# Remodelling an antibody interface on an ArsR family regulator

The target was an ArsR family transcriptional regulator from Salipiger, possibly a single domain of it: MSYAEELREHARIAILRLLDDAPRYTSNVSMMTDLLRAYGIGYTRDQVTGEVHWLREQGLVTTEDHVGFLVVTATVRGLEVAQGVITYPGVQRPRPRG

The starting binder was an antibody Fv with a heavy chain (HC) and a light chain (LC): VH: EVQLQESGPGLVKPSETLSLTCTVSGDSINNNLWNWIRQPPGRALEWMGYIFSSRLTNYSLSLRSRITISRDTSKNQYSLRLSSVTAADTAMYYCALTNVLLKIFSYWGQGTTVTVSS VL: DIVLTQSPSSLSASVGDRVTITCRASESLLDGGNELLHWFQQKPGKAPKLLIYLASTLESGVPSRFSGSGSGTDFTLTISSLQPEDFATYYCQQHVSFPYTFGQGTKLEIK

In silico complex, binder last:
């Protein structure tokens, strides 16, 4: 697995964990970009958007445009991946937490 | 409706630790960043930091070495600790919640004054 | 850090006047399709109260005499016909990236 693939897999699990911690499992790309920096993930807004769309294509999140924000909600499968109940190819296992 | 109330000592001695608690009541479904903001007398508001969940904090760079924000979900409270205070830390201290959907400070406490003095 | 500079720092005006306050940011506040610039009113001894969010959207319960405009780095708060309760200090605030910063404030005084 390449370094680039490892970074994307890490960002994907970080996004799912943020959604798991969010009210109604919902956030938006602008907020998630800020929160990921606190995890030490310095992705641009466009990079976060790209990973959100990948996750959507896998059925791990849904997306909606709301007043110009790209709103993201974790699906049941997305939450199961975030919580470590299942593993998913292309998403890093959720350990360590934090 | 969401309500926030700051509490804690109004007077702190220099070099000691300032400690405040914010109690959150009401339904805060769309608000998941729990902030501390302060305002020195006659000066601008200054964002100090936030907590998102019990594990994720973010602090202003100028305060990072002295500040800790923590959350007690069982009491629906979060706290501020600011160590090694000086007179420059005299201010009105506010707790505030960020609306996760719109990135705005939607709810504010009434504020509590902390004076750093001998 | 994003610096927000308000102008003027203070002004005196009469009831019924049209008032304009500006906020200039050191870098663009555009994030996706939104300008993450907000306006707050603060009266002495009180917490800031949200007036305008996303540059131009009026908060619920705020009188329509308040309006906001602007984009990028230049933003304006306008009060079309000043009322006695509008005498306060006004702050712009950015939520693009941490540290989230405020303008230095504009004190609006009667007369």
């Amino acid at each position: 697995m390449s370094y680039a693939e490892e970074l994307r897999e890490h960002a994907r699990i970080a996004i799912l964990r943020l959604l798991d911690d969010a009210p109604r499992y919902t956030s938006n790309v602008s907020m998630m970009t800020d929160l990921l920096r606190a995890y030490g993930i310095g992705y641009t807004r466009d990079q976060v958007t790209g990973e959100v769309h990948w996750l959507r294509e896998q059925g791990l999140v849904t997306t909606e445009d709301h007043v110009g924000f790209l709103v993201v909600t974790a699906t049941v499968r997305g939450l199961e991946v975030a919580q470590g109940v299942i593993t998913y190819p292309g998403v890093q296992r959720p350990r360590p937490r934090g | 409706e969401v309500q926030l109330q700051e509490s804690g000592p109004g007077l702190v001695k220099p070099s000691e630790t300032l400690s405040l608690t914010c109690t959150v009541s009401g339904d805060s479904i769309n608000n998941n960043l729990w902030n501390w903001i302060r305002q020195p007398p006659g000066r601008a508001l200054e964002w100090m930091g936030y907590i998102f969940s019990s594990r994720l904090t973010n602090y202003s760079l100028s305060l990072r070495s002295r500040i800790t924000i923590s959350r007690d979900t069982s009491k629906n409270q979060y706290s501020l600790r600011l160590s090694s205070v000086t007179a420059a830390d005299t201010a009105m201290y506010y707790c505030a919640l960020t609306n996760v959907l719109l990135k705005i400070f939607s709810y504010w406490g009434q504020g509590t004054t902390v004076t750093v003095s001998s | 850090d994003i610096v927000l500079t308000q102008s003027p720092s203070s002004l005196s005006a009469s009831v019924g006047d049209r008032v304009t306050i500006t906020c200039r940011a050191s870098e663009s506040l555009l994030d996706g399709g939104n300008e993450l610039l907000h306006w707050f009113q603060q009266k002495p001894g009180k917490a800031p109260k949200l007036l305008i969010y996303l540059a131009s959207t009026l908060e619920s319960g705020v009188p329509s005499r308040f309006s906001g405009s602007g984009s990028g780095t230049d933003f304006t708060l306008t009060i079309s016909s000043l009322q006695p309760e509008d005498f306060a200090t006004y702050y712009c605030q950015q939520h693009v990236s941490f540290p989230y910063t405020f303008g230095q404030g504009t004190k609006l005084e009667i007369k």

The site combined two helical stretches of the target, around Asp21 and from Ser30 to Tyr39, with a short strand at Thr26 to Asn28, the more distant Arg45, and a patch from Val67 to Phe69. Below, antibody residues and replacements carry HC or LC and are numbered sequentially along each chain, while residues without a prefix belong to the target.

All structures and binding effects came from computation, and none was measured. At each step, a script made one or two replacements in the template, the best design up to that point, and the variant was compared with it.

## Around Ser30 and the neighbouring helix

Step 1 combined HC K103V with LC D31L, and the target was predicted to find this variant a far looser partner. HC Lys103, in CDR-H3, had hydrogen-bonded to Ser30, rested against Ser30 and Met31, and formed a salt bridge with Asp34. Valine only met Phe69. In CDR-L1, LC Asp31 had hydrogen-bonded to Ser30 and paired with Arg45, whereas leucine simply lay against the arginine. LC Phe98 also lost Arg37. Greasy side chains probably could not satisfy this polar patch, though the blame could not be divided between them. The starting design remained the template.

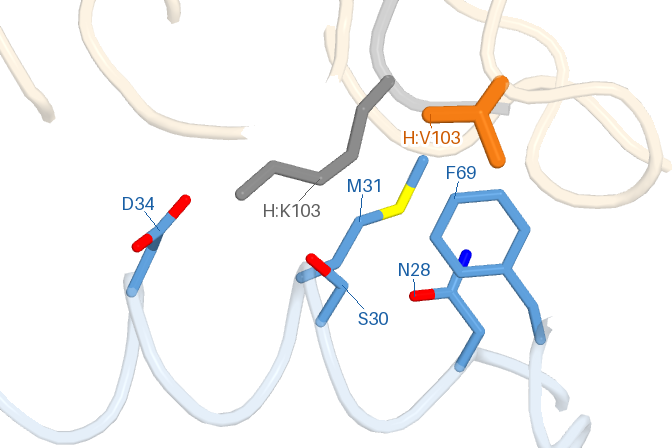
HC K103V with target Asn28, Ser30, Met31, Asp34 and Phe69, showing the old side chain in gray, the new one in orange and the target's residues in blue. The close-ups each come from a single predicted structure, whose polar contacts are dashed; the description keeps to bonds found in a majority of the models.

As a result of HC Y50I and LC D31Q in step 2, predicted affinity decreased. HC Tyr50, in CDR-H2, had leaned on Leu35, and the shorter isoleucine found no lasting contact. LC Gln31 kept the hydrogen bond to Ser30 and touched Arg45, but had no charge for a salt bridge. Nearby, HC Phe52 lost Asp21 and LC Phe98 moved from Arg37 to Asp34. Either replacement could have been costly, and neither was kept.

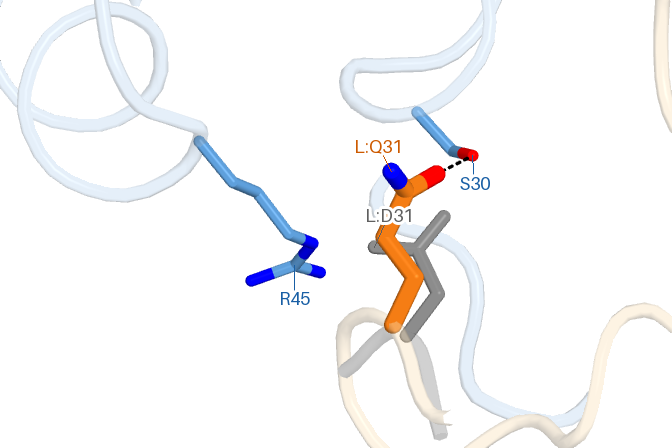
LC D31Q beside target Ser30 and Arg45.

## CDR-H2 and the surface around Leu35

In step 3, the sequence containing HC N58D was predicted to bind more tightly. HC Asn58 had rested on Ala38, yet the aspartate had no consistent partner, and the only gain was between HC Leu101 and Ser27. These contacts did not explain the improvement, although a negative charge might have suited the neighbourhood of Arg37. This variant became the template.

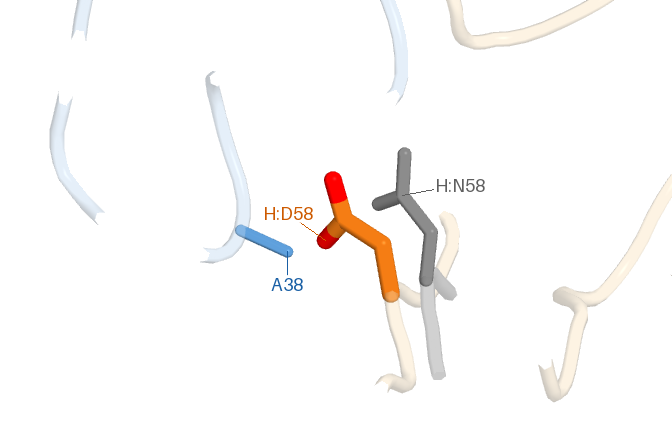
HC N58D next to target Ala38.

The step 4 variant, with HC F52P and HC T98S, was expected to associate much less readily than the template. The ring of HC Phe52 had nestled among Leu18, Asp21, Ala22 and Leu35, while proline merely grazed Tyr39. HC Thr98 had only brushed Met31, and serine gave that up. The binder shifted on the target, with HC Leu101 trading Thr26 for Val71 and LC Asn34 losing its fit against Gly68. Removing the ring, and constraining the loop with proline, seemed the likelier cause, but the replacements were not tested separately. Both were dropped.

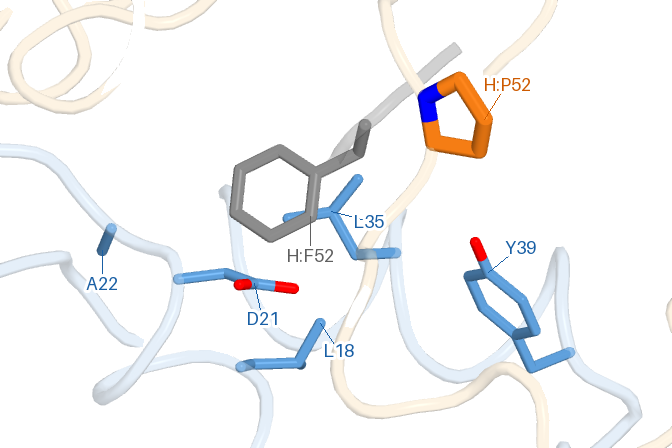
HC F52P among target Leu18, Asp21, Ala22, Leu35 and Tyr39.

Relative to the template, HC L33K with LC F98N made the modelled interaction far weaker in step 5. HC Leu33, in CDR-H1, had covered Met31 and Leu35, and LC Phe98, in CDR-L3, had lain against Asp34. The variant could not be placed reliably on the target, so its contacts were unknown. Putting a charge against two hydrophobic residues while removing an aromatic ring may have undermined the middle of the interface. The template stayed as it was.

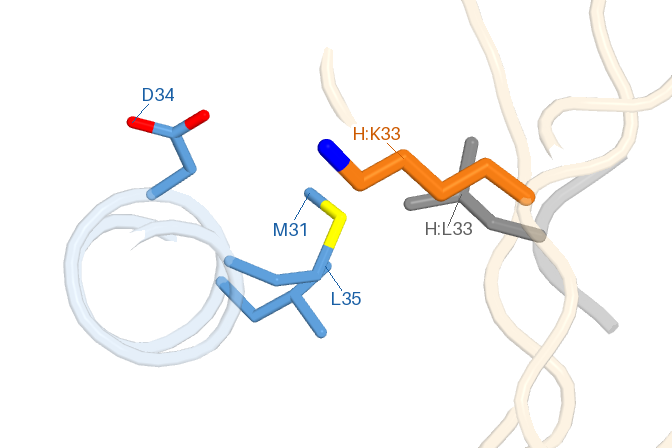
HC L33K, laid onto the earlier design's pose, with target Met31, Asp34 and Leu35.

## The rim and the tip of CDR-H3

With HC S54R and LC V96D engineered in at step 6, the binder was predicted to be a tighter partner. Neither serine nor arginine at HC 54 held a steady contact, and both valine and aspartate at LC 96 only skimmed Asp34. HC Arg55 no longer sat near the like-charged Arg97. Relief of that repulsion, or longer-range attraction from the new charges, could have helped, but the contacts offered no firm explanation. Both replacements entered the template.

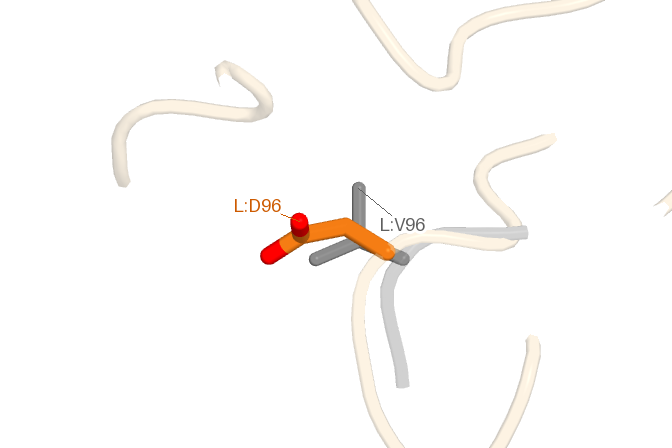
LC V96D, with no target residue near enough to be drawn.

After HC N32R in step 7, computed affinity held about level. HC Asn32, in CDR-H1, had made glancing contact with Asp21 and Pro23, and the longer arginine settled against Pro23. Elsewhere, HC Asn31 reached Asp21 and LC Asp96 made a backbone hydrogen bond with Arg45, but HC Lys103 lost its bond to the Ser30 backbone and came close to the positive Arg45. Gains and losses may have cancelled, and the replacement was set aside.

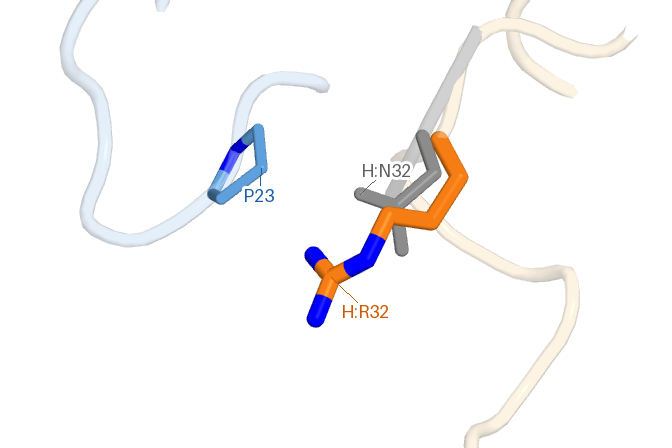
HC N32R alongside target Pro23.

The sequence carrying HC N31R and HC V100I, in step 8, bound more tightly in the prediction. HC Asn31 had hovered at the edge of Asp20 through Pro23. Arginine hydrogen-bonded to the Asp20 backbone and lay along Asp21 and Tyr25, a sensible place for a long, positive side chain. In CDR-H3, HC Ile100 preserved valine's contact with Met31 and backbone bond to Asn28, and with one more carbon it also reached Ser27. HC Asn32 settled onto Pro23 as well. Either replacement could have contributed, and the pair was carried forward.

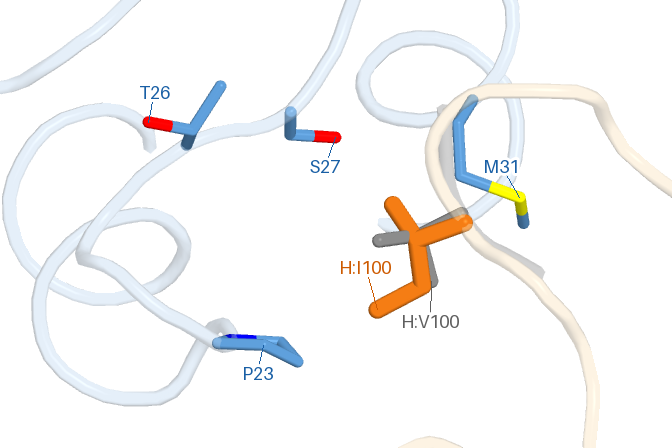
HC V100I with target Pro23, Thr26, Ser27 and Met31.

## The middle of the site

The step 9 variant, HC K103T, was predicted to associate far less readily. Threonine still touched Met31, but lysine's contacts with Ser30 and its salt bridge to Asp34 were gone. HC Leu101 also left Thr26, and new contacts from HC Ile100 to Ala22 and HC Leu102 to Phe69 did not compensate. This single replacement isolated the position first changed in step 1. Valine and threonine are both short and uncharged, which suggested that lysine's reach and positive tip were what mattered. The template kept its lysine.

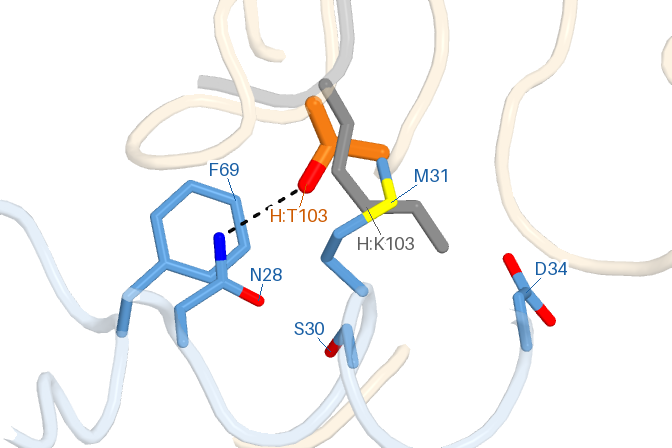
HC K103T with target Asn28, Ser30, Met31, Asp34 and Phe69.

Compared with the template, HC Y50E weakened the computed interaction in step 10. Glutamate scarcely reached Leu35, where tyrosine had fitted snugly, and a new salt bridge between HC Asp58 and Arg37 did not make up the difference. Like isoleucine in step 2, it left Leu35 poorly covered, so a large ring seemed better suited to this spot. HC Tyr50 was retained.

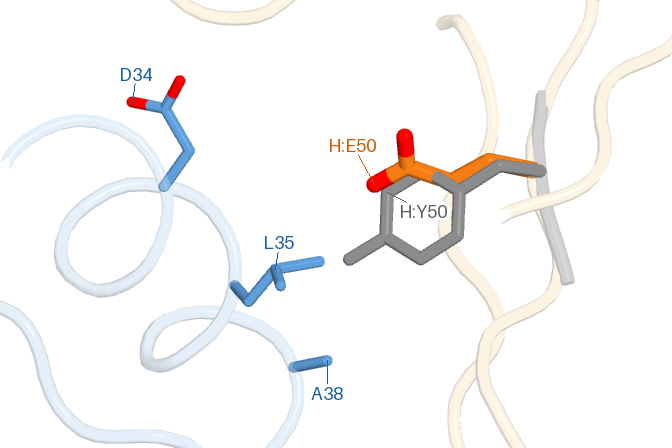
HC Y50E near target Asp34, Leu35 and Ala38.

## From Pro23 to the outer loops

With HC N32L and HC L101F installed in step 11, the target was expected to find the binder a looser partner. HC Leu32 lost the contact that asparagine had made with Pro23. At the CDR-H3 tip, HC Phe101 kept the backbone bond to Asn28 and the contact with Thr26, but exchanged Ser27 for Pro23. The bulkier ring may have fitted the strand less well, or the loss at HC 32 may have been responsible. Neither replacement was adopted.

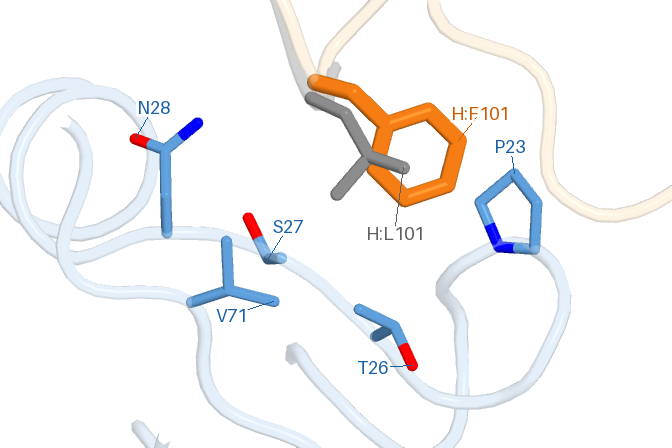
HC L101F with target Pro23, Thr26, Ser27, Asn28 and Val71.

Following HC L56T in step 12, predicted affinity was essentially unchanged. HC Leu56, in CDR-H2, had rested on Ala38 and Tyr39, and threonine replaced that packing with a hydrogen bond to Tyr39. Tyrosine offers both a ring and a hydroxyl, which may be why either kind of neighbour served. Leucine stayed in the template.

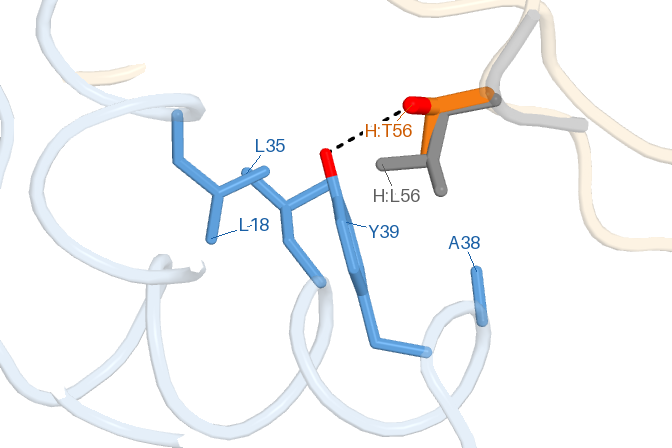
HC L56T beside target Leu18, Leu35, Ala38 and Tyr39.

In step 13, the sequence with LC D96E and LC S97A was modelled as binding about as tightly as the template. Both original CDR-L3 residues had been only marginally in touch with Asp34. The longer LC Glu96 formed a salt bridge and a backbone hydrogen bond with Arg45, while LC Ala97 had no stable contact. An exposed salt bridge competes with water and may add little, or the serine's loss may have offset it. The template did not change.

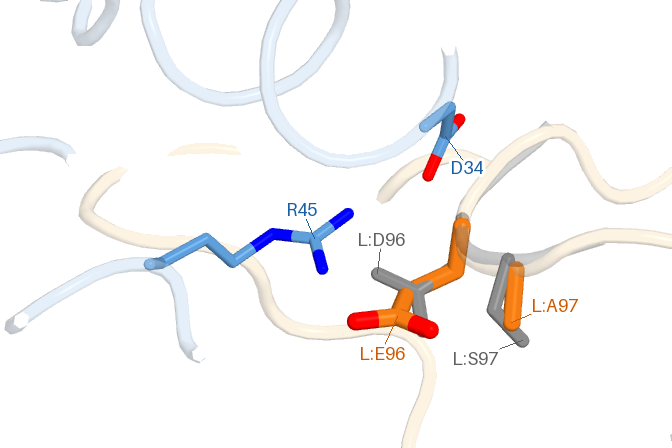
LC D96E and LC S97A with target Asp34 and Arg45.

The step 14 variant, pairing HC N32R with HC S53G, was predicted to associate more readily. HC Arg32 lay against Pro23, as asparagine had. HC Ser53 had nestled against Asp21 and hydrogen-bonded to it, whereas glycine hardly touched it, so the direct contacts did not account for the gain. Glycine might have let CDR-H2 settle differently beside Asp20 and Asp21. HC N32R alone had been neutral in step 7, but the template had changed since then, so glycine could not take sole credit. Both were carried forward.

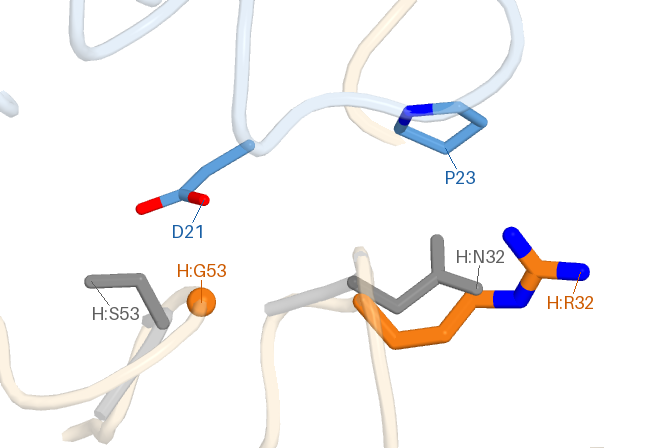
HC N32R and HC S53G with target Asp21 and Pro23.

Relative to this template, LC N34S and LC D96R made the predicted interaction neither clearly stronger nor weaker in step 15. LC Asn34, in CDR-L1, had bonded to the backbones of Val67 and Gly68 and rested on Gly68 and Phe69. Serine kept only the Val67 bond. LC Asp96 by now had a salt bridge to Arg45, and arginine turned it into a meeting of like charges while preserving the backbone bond. HC Asp58 also lost a contact with Ala38. The contacts did not explain why this cost so little, though the edge of the site may simply have been forgiving. Neither replacement was kept.

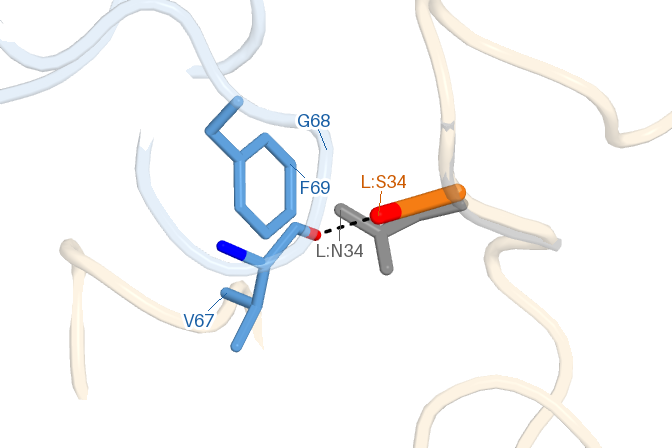
LC N34S beside target Val67, Gly68 and Phe69.

## What this target wants

The best design overall came from step 14: VH: EVQLQESGPGLVKPSETLSLTCTVSGDSINRRLWNWIRQPPGRALEWMGYIFGRRLTDYSLSLRSRITISRDTSKNQYSLRLSSVTAADTAMYYCALTNILLKIFSYWGQGTTVTVSS VL: DIVLTQSPSSLSASVGDRVTITCRASESLLDGGNELLHWFQQKPGKAPKLLIYLASTLESGVPSRFSGSGSGTDFTLTISSLQPEDFATYYCQQHDSFPYTFGQGTKLEIK

It carried HC N31R, N32R, S53G, S54R, N58D and V100I, together with LC V96D, and was predicted to bind far better than the start, with a confidently modelled interface. In that structure, HC Arg54 formed salt bridges with Asp20 and Asp21, and LC Asp96 formed one with Arg45, contacts that neither had shown when introduced.

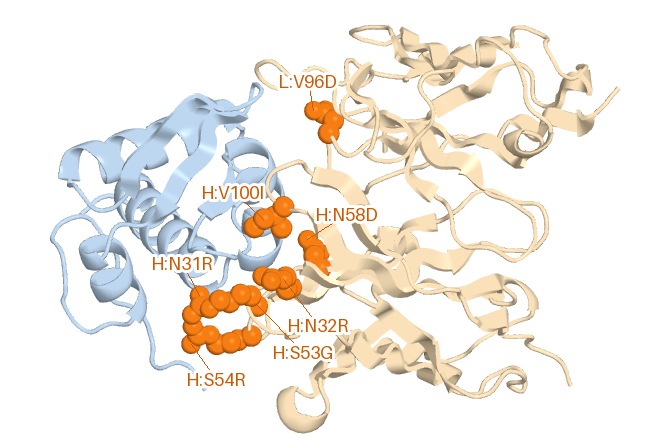
The whole final complex, with the target in pale blue, the binder in pale orange and the side chains that differ from the start as orange spheres.

The predictions favored a long, positive side chain at HC 103 to reach Ser30 and Asp34, and an aromatic ring at HC 50 against Leu35. Single replacements supported both. Paired replacements also argued for keeping HC Phe52 and HC Leu33 on the hydrophobic surface of Leu18, Met31 and Leu35, along with LC Phe98 near Arg37 and LC Asp31 facing Ser30 and Arg45. Aliphatic residues at HC 100 and 101 suited the strand, with their backbones bonded to Asn28.

Around that core, the favored designs placed arginines near Asp20, Asp21 and Pro23, glycine at HC 53 and aspartate at HC 58, though only the last earned its place alone. HC 56, LC 34, LC 96 and LC 97 appeared to allow some choice. The changes to avoid, according to the predictions, were those that swapped the central lysine for a short neutral residue, removed the aromatic rings, or put charge against Met31 and Leu35.